The target is a methyltransferase from a Candidatus Saccharibacteria bacterium.

Target sequence: MVDFLVTGIRLNCETKPDLFSPKGLDSGTRILLESVPKVMPDYQSAIDWGCGWGAIGIILAKCNPHAEAIALDSDIAAVSTAQANKELNGVTNLTVIASHGFDQVEADKKFDLITSNPPTHRGREVVETMISQSLTRLNNDGVLLIVIEARLKPWVARQMKEAFGNYRIVKRSPKHVVLKAVKMVQ

Starting binder sequence: MESKELKKLKKIAEEEFKKIKKKNKSKDKVFQDFADFFTKKSRKTKIGSPDNSDYIEFLNFSSKLLKKL

Predicted starting complex, target first:
Amino acid sequence: MVDFLVTGIRLNCETKPDLFSPKGLDSGTRILLESVPKVMPDYQSAIDWGCGWGAIGIILAKCNPHAEAIALDSDIAAVSTAQANKELNGVTNLTVIASHGFDQVEADKKFDLITSNPPTHRGREVVETMISQSLTRLNNDGVLLIVIEARLKPWVARQMKEAFGNYRIVKRSPKHVVLKAVKMVQ
Amino acid sequence: MESKELKKLKKIAEEEFKKIKKKNKSKDKVFQDFADFFTKKSRKTKIGSPDNSDYIEFLNFSSKLLKKL
């Protein structure tokens, strides 16, 4: 069990040794969550892509209780843990789905906000696919907000620029950078 | 063509899903019990890596079962 406070919200969560950041809230995840109000405080629909044990998805759901939040992960142990944490924290506007990317999300469903602390250790293809699929799954003026290790910024920013035509640094720390891209109206 | 191992896992997963549903009225409990089964089963086989295409296929198959809840 880990207990933490972020964005004025206190959570108590189960973690597992095999999951990302099993001993507490990752510092990258913290600055990602702190960046959400700065870029889109009033989202009505949101995705936590690669949710792990559920920290991002649960906070997104609690911050906007009237919004629909969806947490996705291809690791079903992560999904099971995130589901348990949803229950433990009394969250009702979050759906946790075992999915490879958006495969298990209806093709015509679109979102205001897509967030991720993606698994960059698994190669660049995972991140490239997440960025490109996010473009098609965002509503107009919707935001992709991601946190990555600072050393990866040049490559990730290029992928966001190529896919979305834009990117911006929202927050920088010694270890991490938070980037946003906006789906522009045609 | 899917592997013999994957076809066998899909059949086992369908049977286990039916058993779990029969034992439980709660959709949340069915979900959690089936996810525990999936985790244990995938870790015992060579498809236990998220980077493996058979893992992805087994995950998508299993996720479709869970959607029937």

All structures and outcomes described here are computed predictions, and none has been confirmed by experiment.

What does L59I do in the binder's third helix? This variant is predicted to bind more weakly than the starting design, which remains the template for the next substitution. L59 rests against the target's S74, I76 and S99, whereas the isoleucine variant cannot be placed reliably. Isoleucine branches closer to the backbone, a shape that may fit poorly in this particular template.

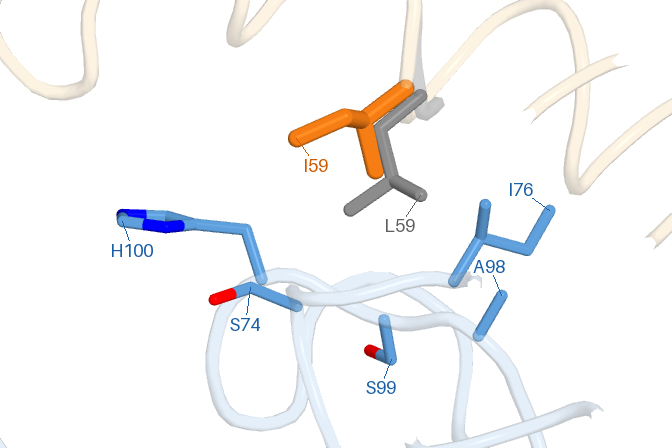
L59I overlaid on the earlier design's pose near target S74, I76 and S99, with the old side chain gray, the new one orange and target residues blue. Throughout, dashed lines are the polar contacts of just the one model drawn; only those that persist from model to model count as bonds in the text.

How does R43H, in the second helix, fare? It ranks about level with the template and is not kept. R43 has no consistent contact with the target, so there may be little to lose. The histidine variant's pose is uncertain, however, which makes this weak evidence of tolerance.

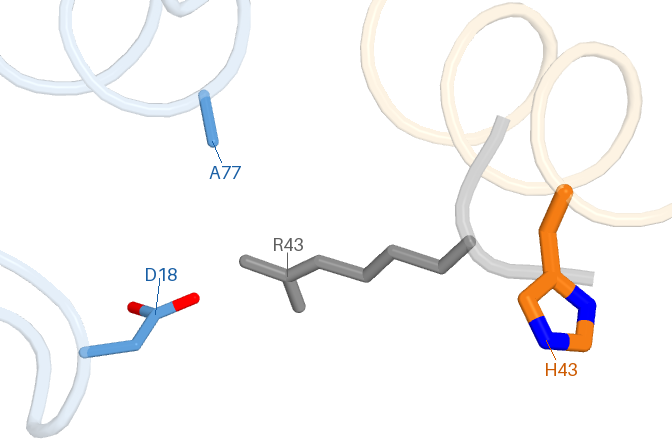
R43H with target residues D18 and A77.

What happens with F38M, also in the second helix? Predicted binding is essentially unchanged, and the template keeps F38. Both side chains lie against the target's I76, suggesting that a flexible hydrophobic group can cover it as well as a ring does. Hydrogen bonds appear from binder Q32 to target S80 and from binder Y55 to the backbone of target I76, without a net benefit.

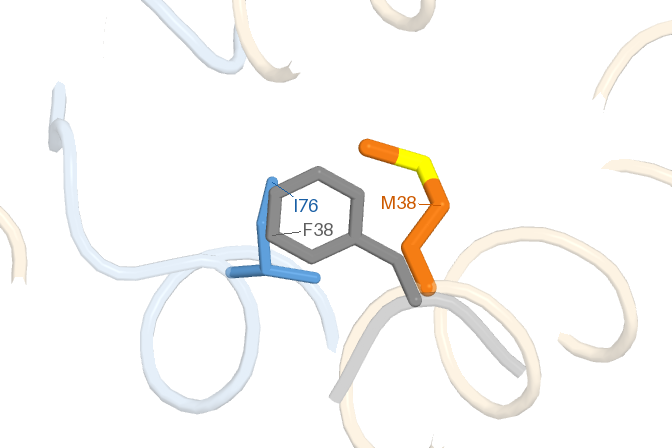
F38M with target residue I76.

What is the effect of D28S in the same helix? The variant is predicted to bind more tightly and becomes the template. D28 puts a negative charge near the target's negative E87. Serine instead hydrogen-bonds to E87 and nestles against target A84, so the gain plausibly comes from exchanging repulsion for a small polar partner. Binder F34 and L66 also come into contact with target I76.

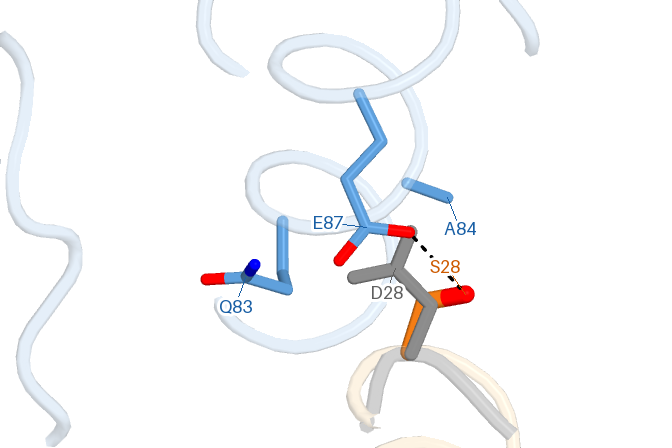
D28S with target Q83, A84 and E87, the old binder overlaid on the new pose.

Where does K64L, in the third helix, leave the design? It ranks far lower and is discarded. K64 only grazes the target's Q104, and the leucine variant has no dependable pose. So slight a contact does not explain so large a loss, though lysine may suit this polar edge better than a hydrophobic side chain.

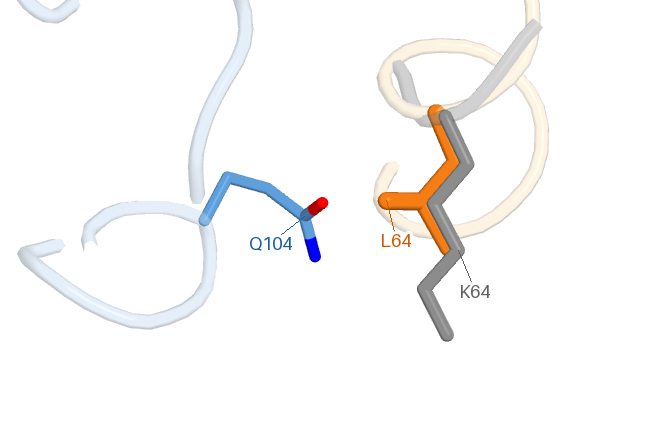
K64L overlaid on the earlier design's pose, with target Q104.

What follows when S63G and K67Q are made together in the third helix? Predicted binding is greatly improved, and both substitutions enter the template. S63 hydrogen-bonds to the backbone of target A98 and leans on A98 and Q104, while glycine just brushes A98. K67 touches target I97 and Q104 and bonds to the Q104 backbone, while glutamine retains only I97. Binder N60 now also presses against target D103.

The lost hydrogen bonds do not account for an improvement. Smaller side chains may let the helix settle more comfortably against the target, but the trial cannot assign the gain to either substitution.

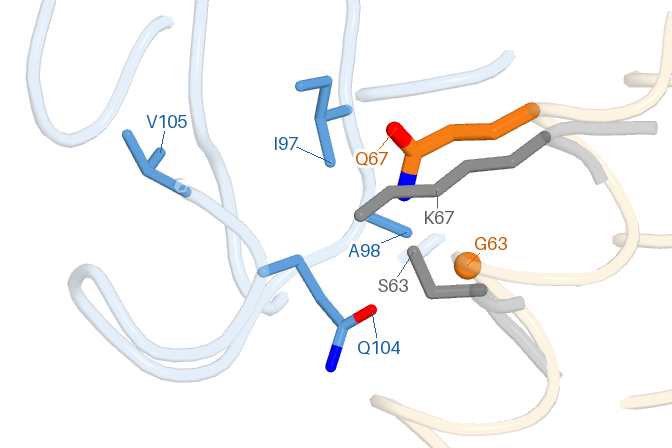
S63G and K67Q with target I97, A98 and Q104.

How does the pairing of Q32N in the second helix and L66F in the third turn out? It ranks lower, and neither is retained. Asparagine preserves the hydrogen bond that Q32 makes to the target's K16. Phenylalanine extends the contact of L66 with target I76 to V79 and A98, and binder K27 no longer sits near the similarly charged target K86. These changes look favorable and leave the result unexplained. The ring could be too bulky, or the shorter amide could be strained.

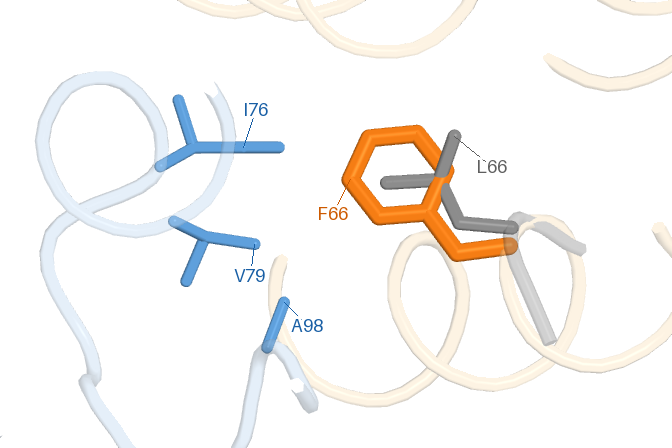
L66F with target I76, V79 and A98.

What does F31A do in the second helix? It is predicted to bind more weakly, so F31 stays. The ring spreads across V79, S80 and Q83 on a target helix, while alanine reaches S80 and Q83 but misses V79. Binder K27 and S28 also lose touch with Q83. A large nonpolar side chain probably matters here because it covers the valine and helps seat its neighbors.

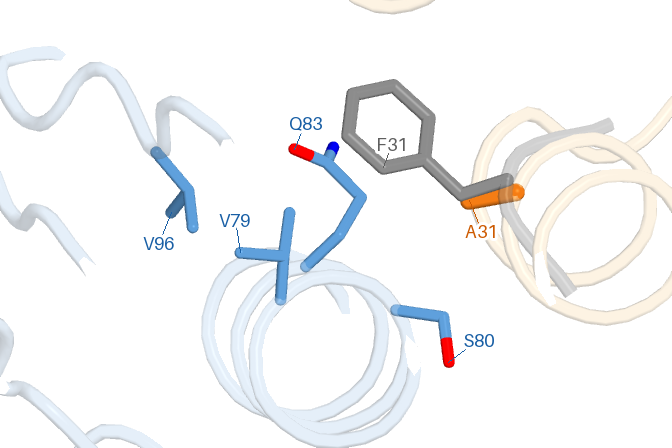
F31A with target V79, S80 and Q83.

What comes of L59Q in the third helix? The substitution is predicted to be severely damaging and is dropped. In the current template, L59 contacts the target's S74 and H100, but with glutamine no trustworthy pose emerges. Although those neighbors are polar, the site also borders target I76 and A98, and an amide enclosed there may lose water without finding replacement hydrogen bonds.

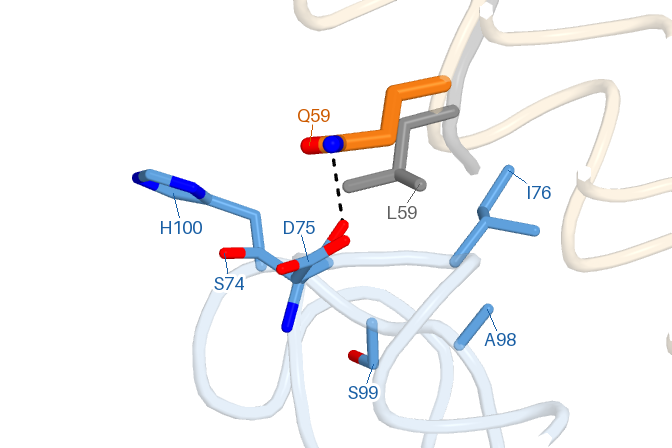
L59Q with target S74, I76, A98 and H100.

And L59F at the same position? This variant ranks far lower, leaving the template as it is. Where leucine meets target S74 and H100, phenylalanine meets S74, I76, A98 and S99. Meanwhile, binder F34 parts from target I76, and binder N60 no longer presses against target D103. The ring may be wedging the surfaces apart, in which case its broader reach comes at the expense of the surrounding fit.

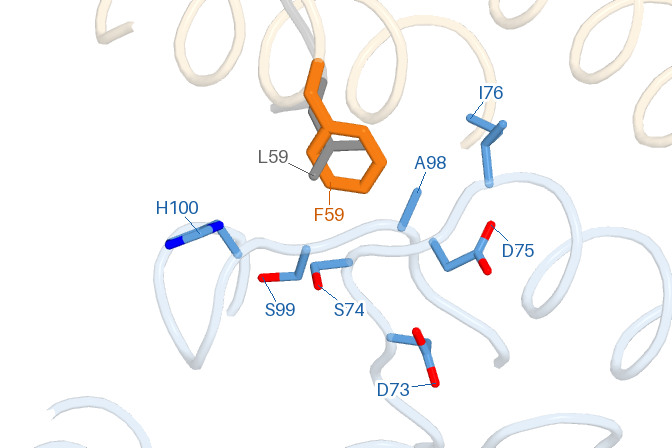
L59F with target S74, I76, A98 and S99.

How does S28L play out in the second helix? Predicted binding is sharply reduced, and serine is kept. Leucine still lies against the target's Q83 and A84, but the hydrogen bonds to target E87 disappear, from both the side chain and the backbone of residue 28. Other contacts shift too: binder K27 leaves target Q83 and binder F34 leaves target I76, while binder L59 gains I76. Taken with the aspartate result, this suggests that E87 favors a small, uncharged hydrogen-bond donor opposite it.

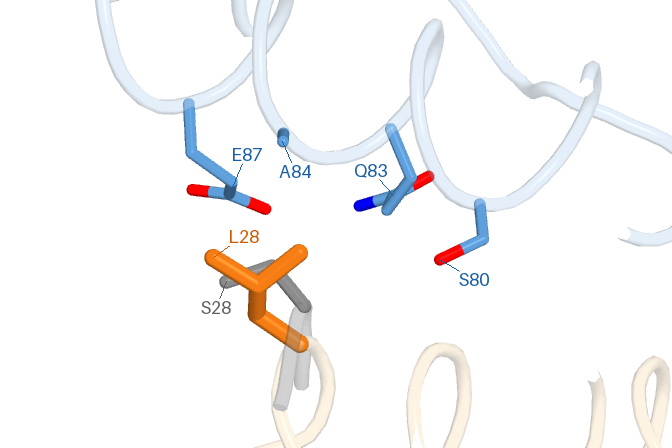
S28L with target Q83, A84 and E87.

What happens when I56V and N60E are combined in the third helix? The pair is predicted to bind far more weakly and is set aside. In the template, I56 rests on target H100, while N60 hydrogen-bonds to the H100 backbone and to target D103, and also touches target Q104. The variant's position on the target is unresolved. Glutamate would lose the donor group of asparagine and bring negative charge toward D103, and valine would offer H100 less surface. Either or both could be responsible.

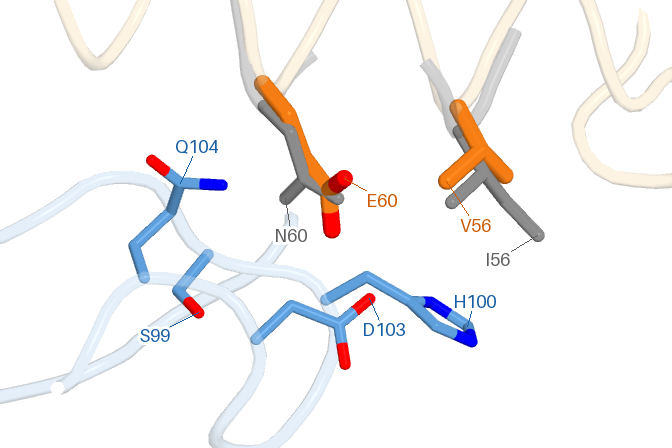
I56V and N60E with target H100, D103 and Q104.

What is the outcome of F31E in the second helix? It ranks far below the template and is not adopted. F31 covers target V79, S80 and Q83, whereas the glutamate variant yields no reliable arrangement. Alanine merely shrinks the nonpolar surface here, but glutamate would also place a charge against V79, which may be why the penalty is larger.

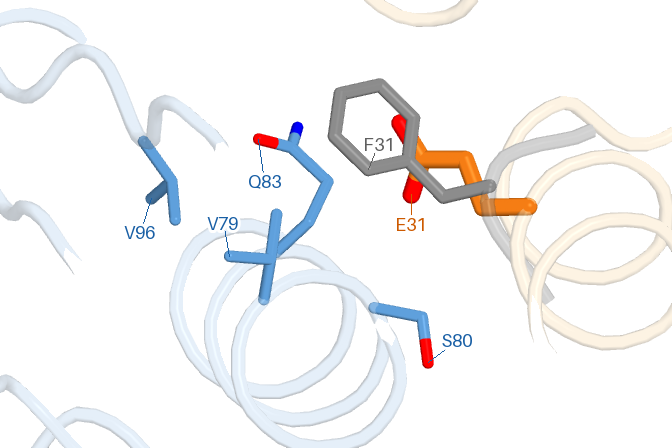
F31E with target V79, S80 and Q83.

How do L59E and S62Y fare together in the third helix? They are predicted to be highly damaging, and neither is carried forward. L59 lies against target S74 and H100, and S62 makes only glancing contact with target I76. The variant cannot be positioned with confidence. A charge at 59 could be costly, in keeping with the glutamine result, but tyrosine could also crowd I76, and the trial does not separate the two.

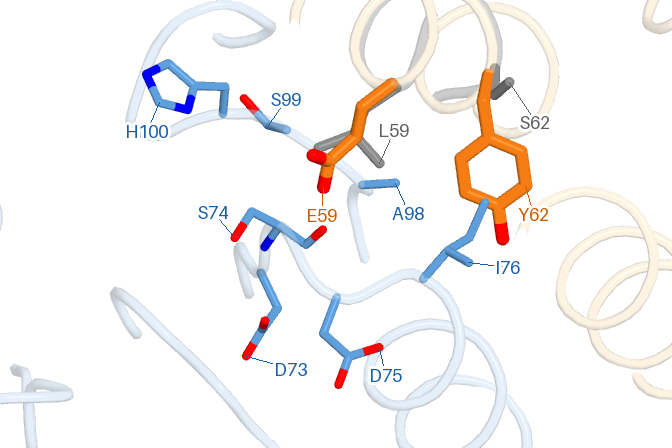
L59E and S62Y overlaid on the earlier design's pose, with target S74, D75, I76 and H100.

What does L59I do in the template as it now stands? Predicted binding is improved, and this variant becomes the template. Isoleucine keeps the contact with target S74 and trades H100 for the nonpolar I76 and A98. Binder Y55 regains a hydrogen bond to the target's S74 backbone, although binder F34 and L66 lose contact with I76.

The same substitution ranks lower in the starting design, so its value depends on some combination of D28S, S63G and K67Q. One possibility is that G63, a helical turn away, leaves room for the branched side chain to approach A98, though no trial isolates this.

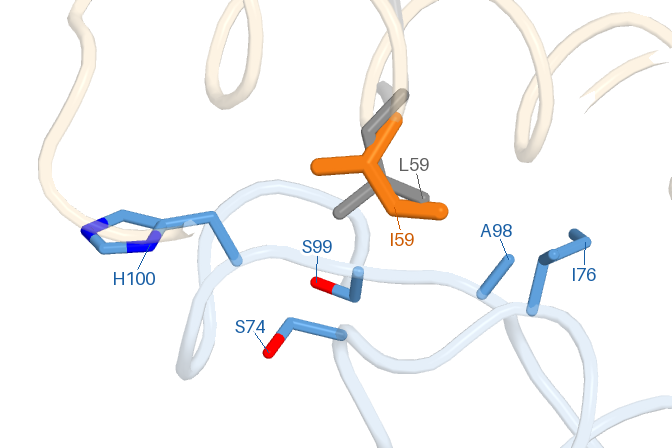
L59I with target S74, I76, A98 and H100.

The best design overall carries D28S, L59I, S63G and K67Q. It ranks far higher than the starting design, and its interface is predicted with confidence.

Final binder sequence: MESKELKKLKKIAEEEFKKIKKKNKSKSKVFQDFADFFTKKSRKTKIGSPDNSDYIEFINFSGKLLQKL

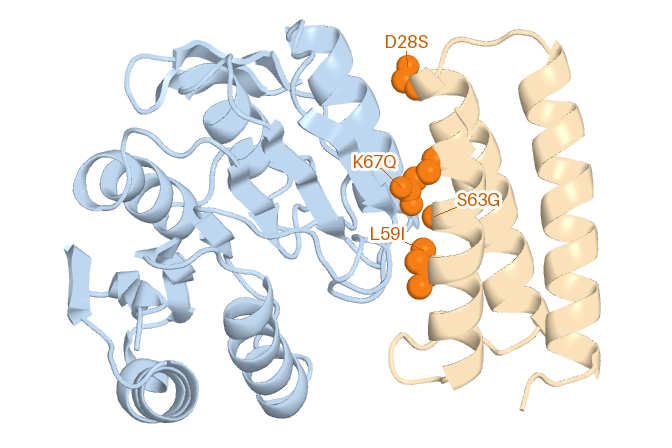
The whole final complex, with the target pale blue, the binder pale orange and side chains that differ from the start as orange spheres.

What, then, does this target want from a binder? The predictions favor nonpolar cover over the target's I76, V79 and A98. The binder supplies it with a large hydrophobic residue at 31, A35, phenylalanine or methionine at 38, and a medium-sized aliphatic side chain at 59. Isoleucine is preferred at 59 once S28, G63 and Q67 are present.

Around that patch, the modelled interface relies on polar partners: binder S28 for target E87, Q32 for target K16, Y55 for the backbone of target S74, and N60 for target H100, D103 and Q104. Binder I56 rests on H100. G63 and Q67 are favored as a pair beside target A98 and I97, and lysine is preferred to leucine at 64.

The predictions argue against aspartate or leucine at binder position 28, alanine or glutamate at 31, and a polar or bulky aromatic side chain at 59. Acidic residues at 59 and 60 are also suspect, though each is tested only in a pair. Throughout, added contacts are an unreliable guide, and a substitution is best judged together with its neighbors.